# Mutating a minibinder against UPF0735 ACT domain-containing protein PPSC2_19335

Target sequence: MKERYYLVREDILPEAIVKTIQVKLLLASGDVKTVHDAVEQVGLSRSAFYKYKDGIHLVNQLERERIVNISIDLEHQSGMLSRVLGRVADYGGNVLTIQQSIPLQGRANVVISVEMSRLSDELGVLLEGLESISGVKRVRLIGQG

Starting binder: NSQSLFLILDNKVMPFLDQLEQEGIEGASFDLRFDSNGNFSVTFTDGGIEISASLSSDDEEEVIRQLDEFLRRIRRAIRRRRRR

Folding the sequences together gives this model.
């Protein structure tokens, strides 16, 4: 886990942050095809856009993609799978799918799809909780949706 | 209860995959998908064999029996392939 996210009302955000979202929406709609044109239309510098664009997301997008896919590399030992899945359940995640691959050299990869009831700190807390399990070697978020 | 199901999966699927690894089978995986009613489907594949089952149960013993039968189906399919 690398990032922590917060939910913040638009009316208290700095102007540059709000404009960054506006540029992202304008590009996503397809009405404007280049960053240059989008930032000019919104009134934001390109440097500010690139500074903020990957760290700011519209809540509606995250809520529509409330299913996350998590790849977990773990030691292949009795009890490891149940501990990982149990931790997800303890953090309020709903396990929708599990893909368990054959182990190689005592290591296994598990890919799970988890439905999160809330987007706030729950994902970050979950990923940290999974990384803290003895025998878990790597946890990656591999996509939403 | 989801905690009991996870333990059943750990106790049945992990040793089965471990046995396949020891037999030199590569690329095998299990995919499980849960529905909103508490039922789930399970699919095994190793790139040549693909076997699926839908499991529904009111109790853990029935889930165990269904999963054991599913694993036996996989074993029979693997044995048939090896005789070629």
């Amino acid at each position: 886990m690398k990032e922590r996210y917060y939910l913040v009302r638009e009316d208290i955000l700095p102007e540059a942050i709000v404009k960054t979202i506006q540029v992202k929406l304008l590009l996503a709609s397809g009405d404007v095809k280049t960053v240059h044109d989008a930032v000019e239309q919104v009134g934001l510098s390109r440097s500010a856009f690139y500074k903020y664009k990957d760290g700011i997301h519209l809540v509606n997008q995250l809520e529509r993609e409330r299913i996350v896919n998590i790849s977990i590399d773990l030691e292949h030992q009795s009890g490891m799978l149940s501990r990982v899945l149990g931790r997800v359940a303890d953090y309020g995640g709903n396990v929708l799918t599990i893909q368990q691959s054959i182990p190689l050299q005592g290591r296994a990869n598990v890919v799970i799809s988890v439905e999160m009831s809330r987007l706030s700190d729950e994902l970050g807390v979950l990923l940290e909780g999974l990384e803290s399990i003895s025998g878990v070697k790597r946890v990656r978020l591999i996509g939403q949706g | 209860n989801s905690q009991s199901l996870f333990l059943i999966l750990d106790n049945k699927v992990m040793p089965f995959l471990d046995q396949l690894e020891q037999e030199g089978i590569e690329g095998a995986s299990f995919d499980l998908r849960f529905d909103s009613n508490g039922n789930f489907s399970v699919t095994f594949t190793d790139g040549g064999i693909e076997i699926s089952a839908s499991l529904s149960s009111d109790d853990e013993e029935e889930v165990i029996r269904q999963l054991d039968e599913f694993l036996r189906r996989i074993r029979r399919a693997i044995r048939r392939r090896r005789r070629r």

All structures and effects on binding here are computed predictions, not measurements.

## Step 1: p.Phe6His/p.Leu20Phe

In the binder's first helix, Phe6 rests against target Ser82, Leu85, Gly86 and Val95, while Leu20 grazes target Ile102. The mutant should bind far less avidly than the starting design. It cannot be placed reliably on the target. Histidine may be too polar for that patch, but either mutation could be responsible.

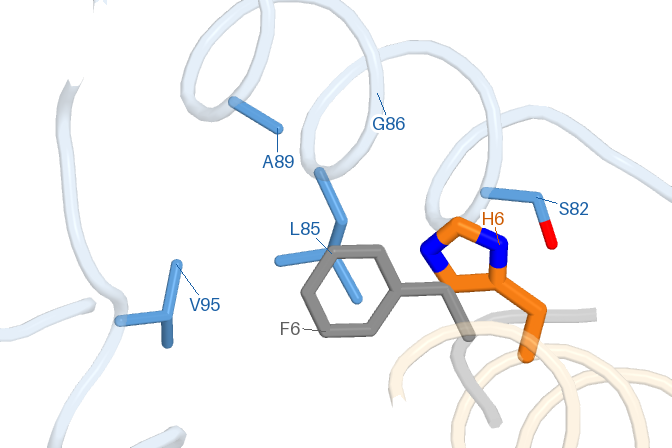
Close-up of p.Phe6His near target Ser82, Leu85 and Val95, with the old side chain gray, the new one orange and target residues blue. Dashes in these pictures mark polar contacts in a single prediction; the description keeps to bonds found in a majority of the models.

## Step 2: p.Asp10Arg/p.Glu21Val/p.Ala28Ile/p.Leu32Gln

Binder Asp10 hydrogen-bonds to the target backbone from Gly79 to Ser82. Binder Glu21 and Ala28 touch target Ile102, and Leu32 pairs with target Ile98. The predicted interface becomes much weaker, with no dependable binding mode. Asp10 probably caps the start of a target helix, accepting bonds from exposed NH groups as arginine cannot, though the other mutations may also hurt.

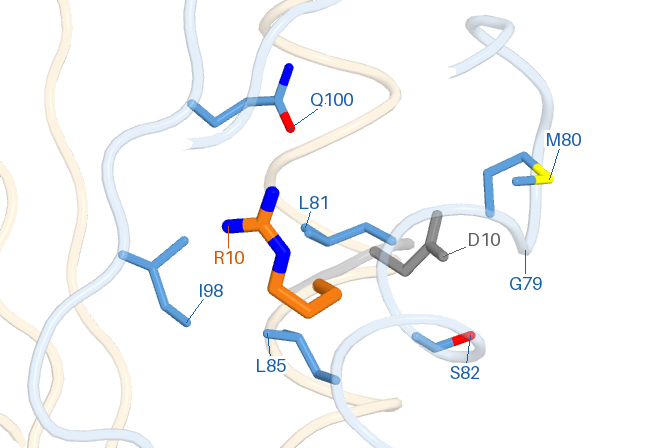
p.Asp10Arg near target Gly79 to Ser82, with the variant laid onto the earlier pose.

## Step 3: p.Arg33Gln

Arg33, in the binder's first strand, lies against target Thr97. This mutation makes for an essentially unchanged binder in the prediction, and it is not kept. Glutamine makes the same contact, suggesting that the positive charge adds little.

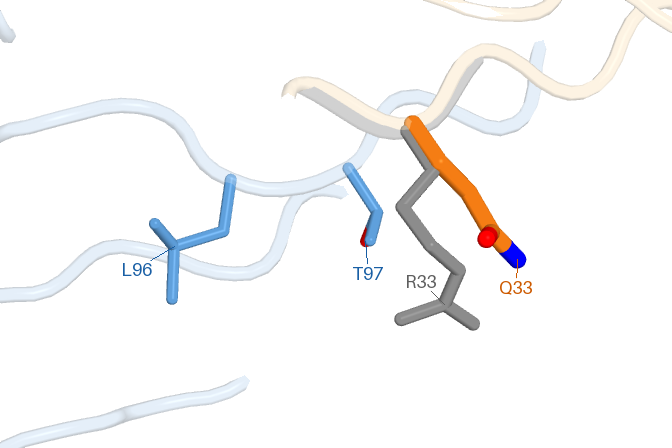
p.Arg33Gln beside target Leu96 and Thr97.

## Step 4: p.Phe6Ile

Binder Phe6 spans target Ser82, Leu85, Gly86 and Val95. Given isoleucine here, the model expects diminished binding, so phenylalanine stays. Ile6 reaches only Ser82 and Leu85, and binder Asp10 loses its bonds to the target backbone from Met80 to Ser82. Hydrophobicity alone seems insufficient: the broad ring may also help seat the helix.

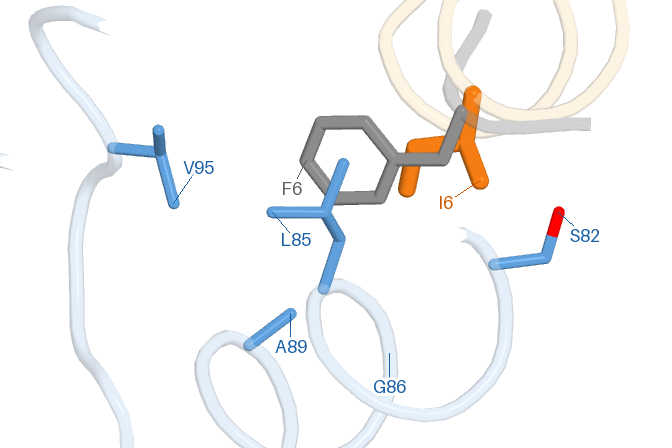
p.Phe6Ile near target Ser82, Leu85, Gly86 and Val95.

## Step 5: p.Gly27Arg/p.Asp31Leu

Binder Gly27, in a loop, brushes target Ile102, and Asp31, in the first strand, brushes target Ile98 and Gln99. Predicted affinity climbs, and this becomes the working design.

Arg27 has no lasting contact, and Leu31 only skims target Thr97 to Gln99. However, binder Leu17 and Ser29 now meet target Ser101, and binder Ile25 meets Ile102. Leucine favors strands more than aspartate does and may steady this edge, but the pair is not tested separately.

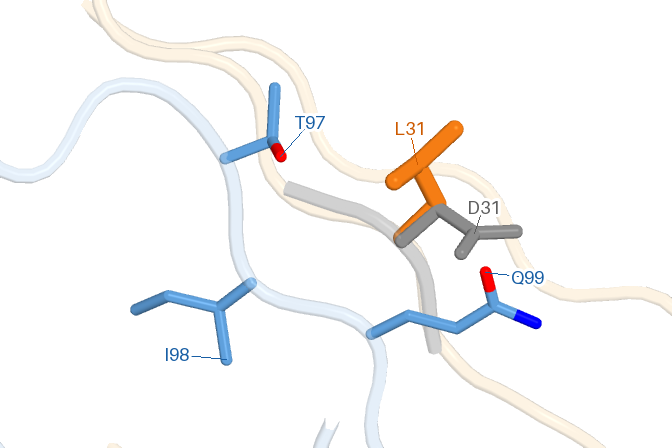
p.Asp31Leu across from target Thr97, Ile98 and Gln99.

## Step 6: p.Phe6Lys/p.Asp18Gly

In the working design, Phe6 touches target Ser82 and Leu85, and Asp18 hydrogen-bonds to target His76. Predicted binding is impaired, and the pair is dropped. Lys6 keeps only Leu85, Gly18 is barely in reach of His76, and binder Asp10 loses its bond to target Met80. Losing the ring is a plausible cause, given step 4.

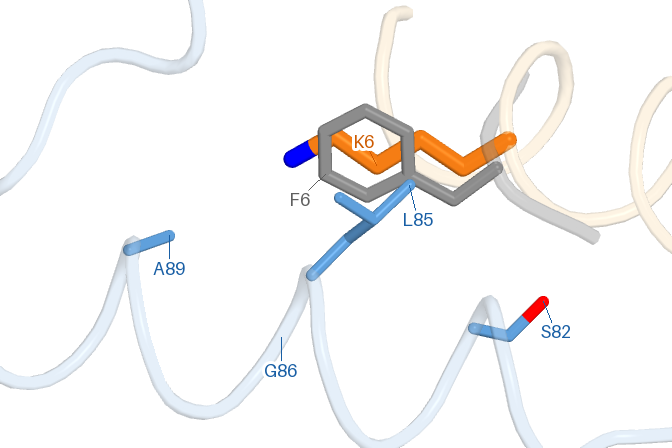
p.Phe6Lys near target Ser82 and Leu85.

## Step 7: p.Phe34Leu

Binder Phe34 pairs through its backbone with target Leu96 and nestles against Val95, Leu96 and Ile98. The mutant should bind less avidly than the working design and is set aside. Leu34 keeps the backbone bond but loses the side-chain contacts, probably because it is too small to cover this hydrophobic stretch.

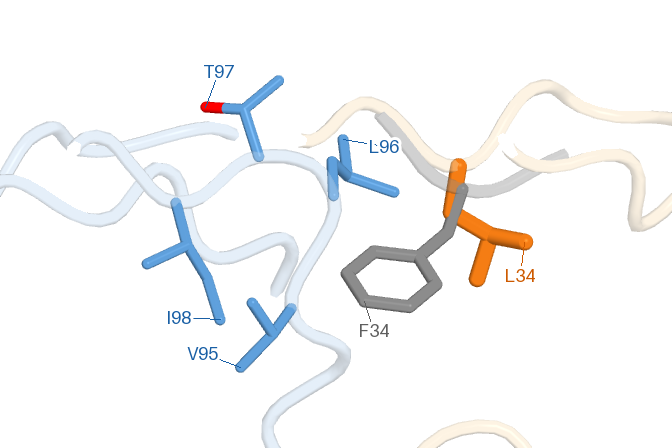
p.Phe34Leu beside target Val95 to Ile98.

## Step 8: p.Phe6Ala/p.Asp10Gly/p.Val13Pro/p.Phe34Leu

Binder Phe6 touches target Ser82 and Leu85, Asp10 bonds to target Gly79 through Ser82, Val13 meets target Gln100, and Phe34 covers target Val95, Leu96 and Ile98. The modelled interface becomes neither stronger nor weaker, so the working design stands.

Much of that packing and the helix cap disappear, but Gly10 bonds to target Gln100, which Pro13 also touches. Binder Gln3, Leu7 and Asn11 gain contacts with target Val95, Leu85 and Ser82, respectively. The helix seems to settle differently, which may offset the losses.

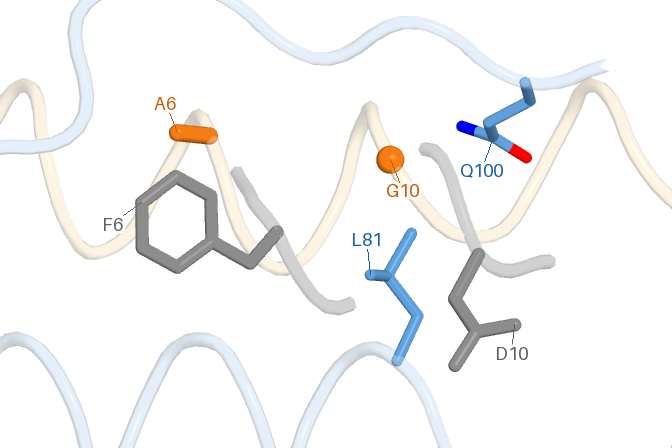
p.Asp10Gly and p.Phe6Ala with target Leu81 and Gln100, the old binder laid onto the new pose.

## Step 9: p.Met14Thr

Met14, in the binder's first helix, lies against target His76 and Gln100. Threonine makes for a better predicted binder and joins the working design. Thr14 touches only His76, while binder Gln3 gains a hydrogen bond to target Asp90. A compact side chain may fit more easily here, though the contacts do not fully explain the gain.

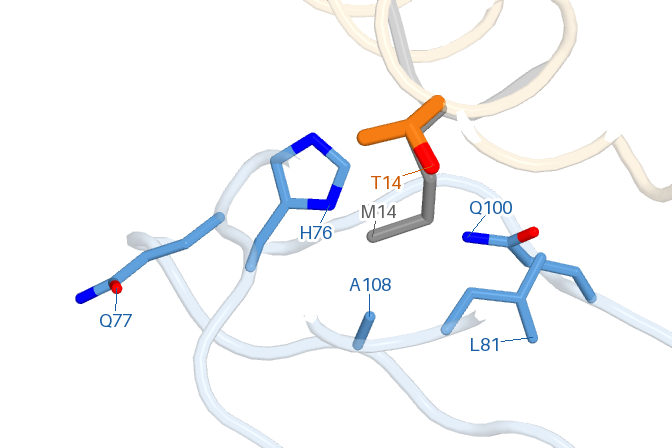
p.Met14Thr near target His76, Gln77 and Gln100.

## Step 10: p.Phe6Lys/p.Thr14Ser

Binder Phe6 covers target Ser82, Leu85, Gly86 and Val95, and Thr14 touches target His76. The model expects diminished binding, and neither mutation is kept. Ser14 bonds to target Gln100, but Lys6 retains only Ser82, and binder Asp10 lets go of the target backbone at Gly79 and Met80. Losing the ring and threonine's methyl could both loosen the helix.

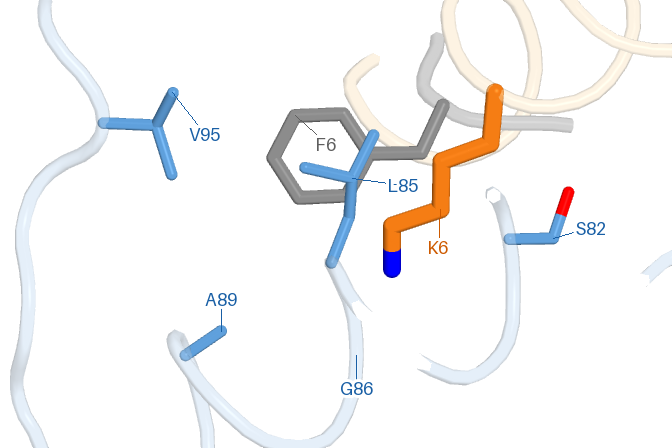
p.Phe6Lys near target Ser82, Leu85, Gly86 and Val95.

## Step 11: p.Phe6Glu/p.Thr14Ser

Binder Phe6 again starts on the target patch around Leu85, and Thr14 on target His76. Predicted affinity slips, so the working design stays. Glu6 only grazes target Ser82, while Ser14 again bonds to target Gln100. Neither charge seems to suit position 6, although the shared serine clouds the comparison.

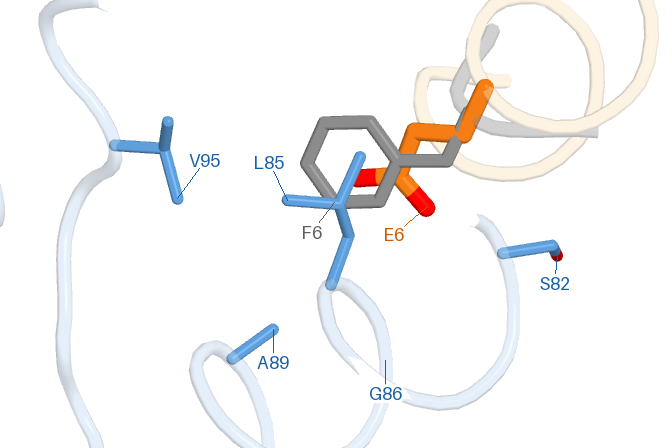
p.Phe6Glu near target Ser82, Leu85 and Val95.

## Step 12: p.Asn11Asp/p.Asp18Gly/p.Glu21Ala/p.Arg33Glu

Binder Asn11 brushes target Ser78, Asp18 bonds to target His76, Glu21 touches target Ile102 and Pro103, and Arg33 touches target Thr97. Predicted binding is improved, and all four enter the working design.

Gly18 bonds to His76 through its backbone, Ala21 and Glu33 keep their predecessors' contacts, and Asp11 makes no lasting one. Binder Thr14 gains a bond to target Gln100, and Leu7 reaches target Ser82. Smaller residues at 18 and 21 may let the helix sit closer, but no single mutation can be credited.

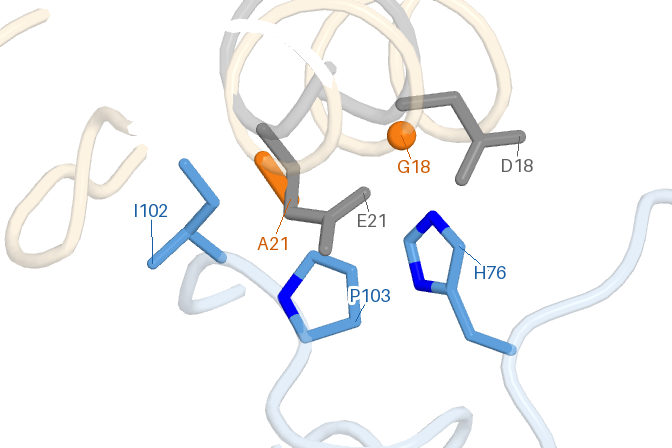
p.Glu21Ala and p.Asp18Gly near target His76, Ile102 and Pro103.

## Step 13: p.Gln3Ser/p.Leu7Phe/p.Leu17Thr/p.Leu20Arg

Along the binder helix, Gln3 grazes target Gly86, Leu7 touches Ser82, Leu17 lies against Gln100 and Ile102, and Leu20 grazes Ile102. The mutant should bind far less avidly than the working design and is discarded. No trustworthy complex emerges. Polar replacements for Leu17 and Leu20 may disrupt the helix's hydrophobic face, and Phe7 may crowd it.

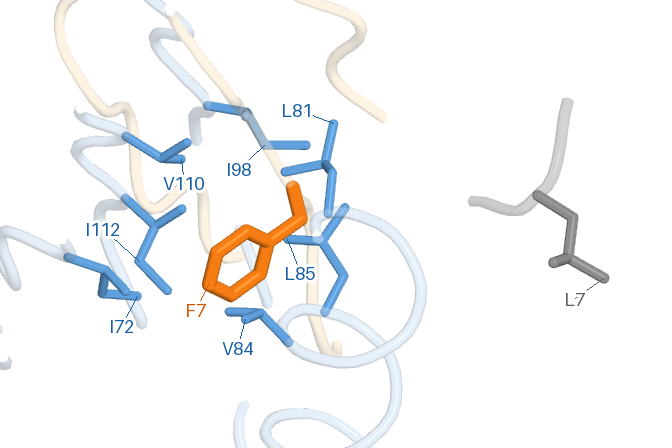
p.Leu7Phe near target Leu81, Leu85 and Ile98, with the variant laid onto the earlier pose.

## Step 14: p.Leu7Tyr/p.Leu17Glu/p.Glu26Val/p.Ala28Asp

Binder Leu7 touches target Ser82, and Leu17 touches target Gln100 and Ile102. In the binder loop, Glu26 brushes Ile102 and Ala28 pairs with its backbone. The predicted interface becomes much weaker, and nothing is kept.

Tyr7 and Val26 make similar contacts, and Glu17 bonds to Gln100. However, Asp28 loses the backbone pairing, and binder Thr14 and Gly18 lose their bonds to target Gln100 and His76. Putting carboxylates against nonpolar Ile102 is a likely cost.

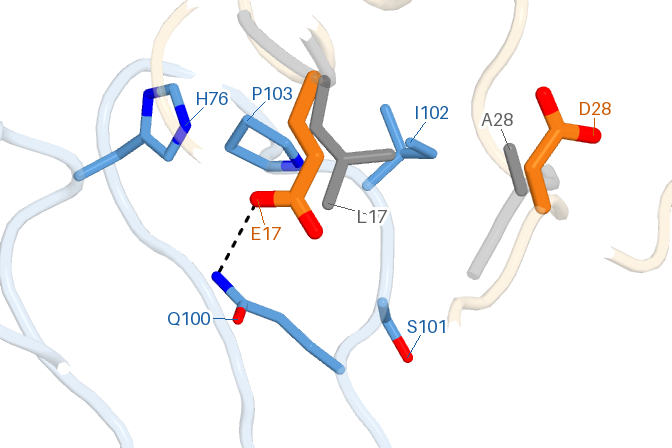
p.Leu17Glu and p.Ala28Asp near target Gln100 and Ile102.

## Step 15: p.Gln3Arg/p.Gly18Pro/p.Leu31Val/p.Leu32Phe

Binder Gln3 grazes target Gly86, Gly18 bonds to target His76, Leu31 skims target Thr97 to Gln99, and Leu32 pairs with target Ile98. The set makes for a worse predicted binder and is dropped.

Arg3 forms a salt bridge with target Asp90, Val31 meets Gln99, and Phe32 leans on Ile98. But Pro18 loses the His76 bond, and binder Ala21 leaves target Ile102 and Pro103. Proline lacks a backbone NH and may bend the helix, outweighing the added contacts.

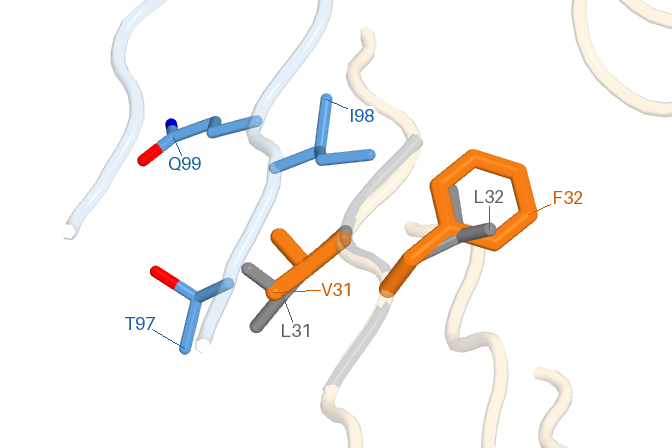
p.Leu32Phe and p.Leu31Val beside target Thr97, Ile98 and Gln99.

## Step 16: p.Thr14Asn

Binder Thr14 now bonds to target His76 and Gln100 and touches Gln77. The model expects diminished binding, so threonine stays. Asn14 keeps those bonds but loses Gln77, and binder Gly18 loses its His76 bond. Threonine's compact, branched shape seems to matter beyond hydrogen bonding.

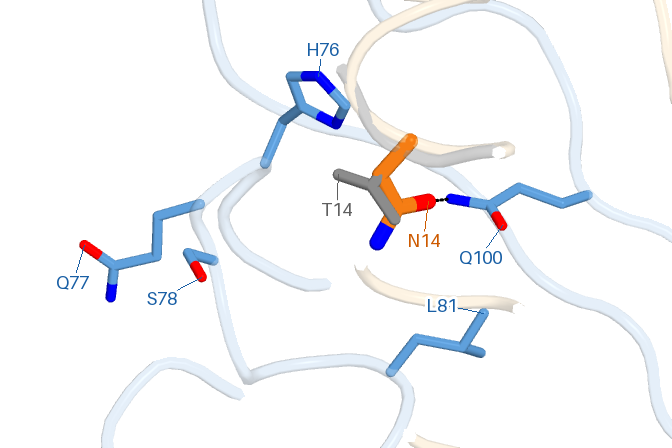
p.Thr14Asn near target His76, Gln77 and Gln100.

## Step 17: p.Phe6Lys/p.Ser54Asp

Binder Phe6 touches target Ser82, Leu85 and Val95, while Ser54, in the third strand, has no lasting target contact. Predicted affinity slips, and the pair is not kept. Lys6 holds only Leu85, and binder Gly18 loses its bond to target His76. Asp54 stays off the interface, so the missing ring is the likelier cause.

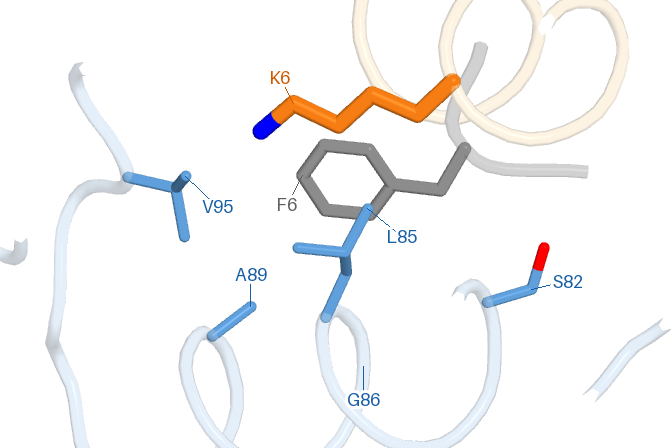
p.Phe6Lys near target Ser82, Leu85 and Val95.

## Step 18: p.Asn1Ser

Asn1, at the binder's N-terminus, makes no persistent target contact. Predicted binding is about preserved, and the working design stays. Ser1 is also off the interface, which probably explains the indifference.

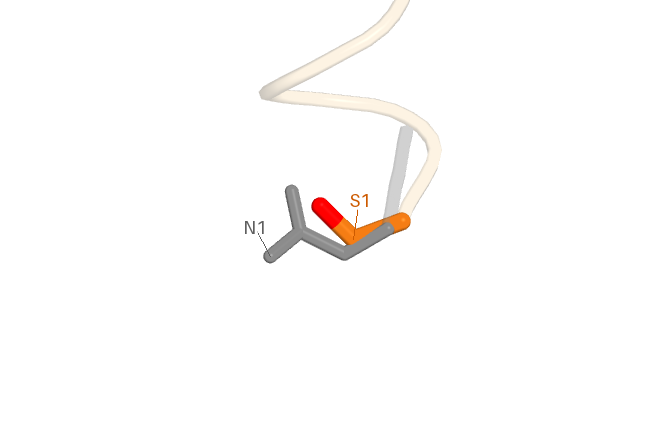
p.Asn1Ser, with no target residue close enough to draw.

## The final design

The best design comes from step 12 and carries p.Asn11Asp/p.Met14Thr/p.Asp18Gly/p.Glu21Ala/p.Gly27Arg/p.Asp31Leu/p.Arg33Glu. It is predicted to bind far better than the start, with a confidently modelled interface.

Final binder: NSQSLFLILDDKVTPFLGQLAQEGIERASFLLEFDSNGNFSVTFTDGGIEISASLSSDDEEEVIRQLDEFLRRIRRAIRRRRRR

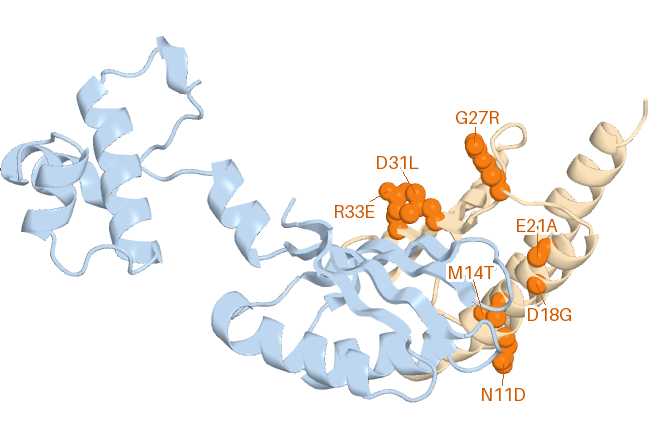
The final complex, with the target pale blue, the binder pale orange and the changed side chains as orange spheres.

## What this target wants

The predictions favor a binder that pairs with the target's strand and lays a helix alongside it. Binder Ala28, Phe30, Leu32 and Phe34 make backbone bonds to target Ile102, Gln100, Ile98 and Leu96, respectively. Position 34 prefers a large aromatic side chain over target Val95 and Ile98, while position 33 accepts varied polar ones.

On the binder helix, the predictions favor phenylalanine at 6 against target Leu85, aspartate at 10 to cap target Gly79 to Ser82, and threonine at 14 between target His76 and Gln100. Leucine at 17 and small residues at 18 and 21 appear to suit the surface around target His76 and Ile102, though that evidence comes from combined mutations.

Avoid shrinking either binder Phe6 or Phe34; their loss is offset only in a variant whose helix seems to shift. Be wary of charge at binder positions 6, 17 and 28, and of proline at 18. A new hydrogen bond or salt bridge does not guarantee better predicted binding when existing contacts give way.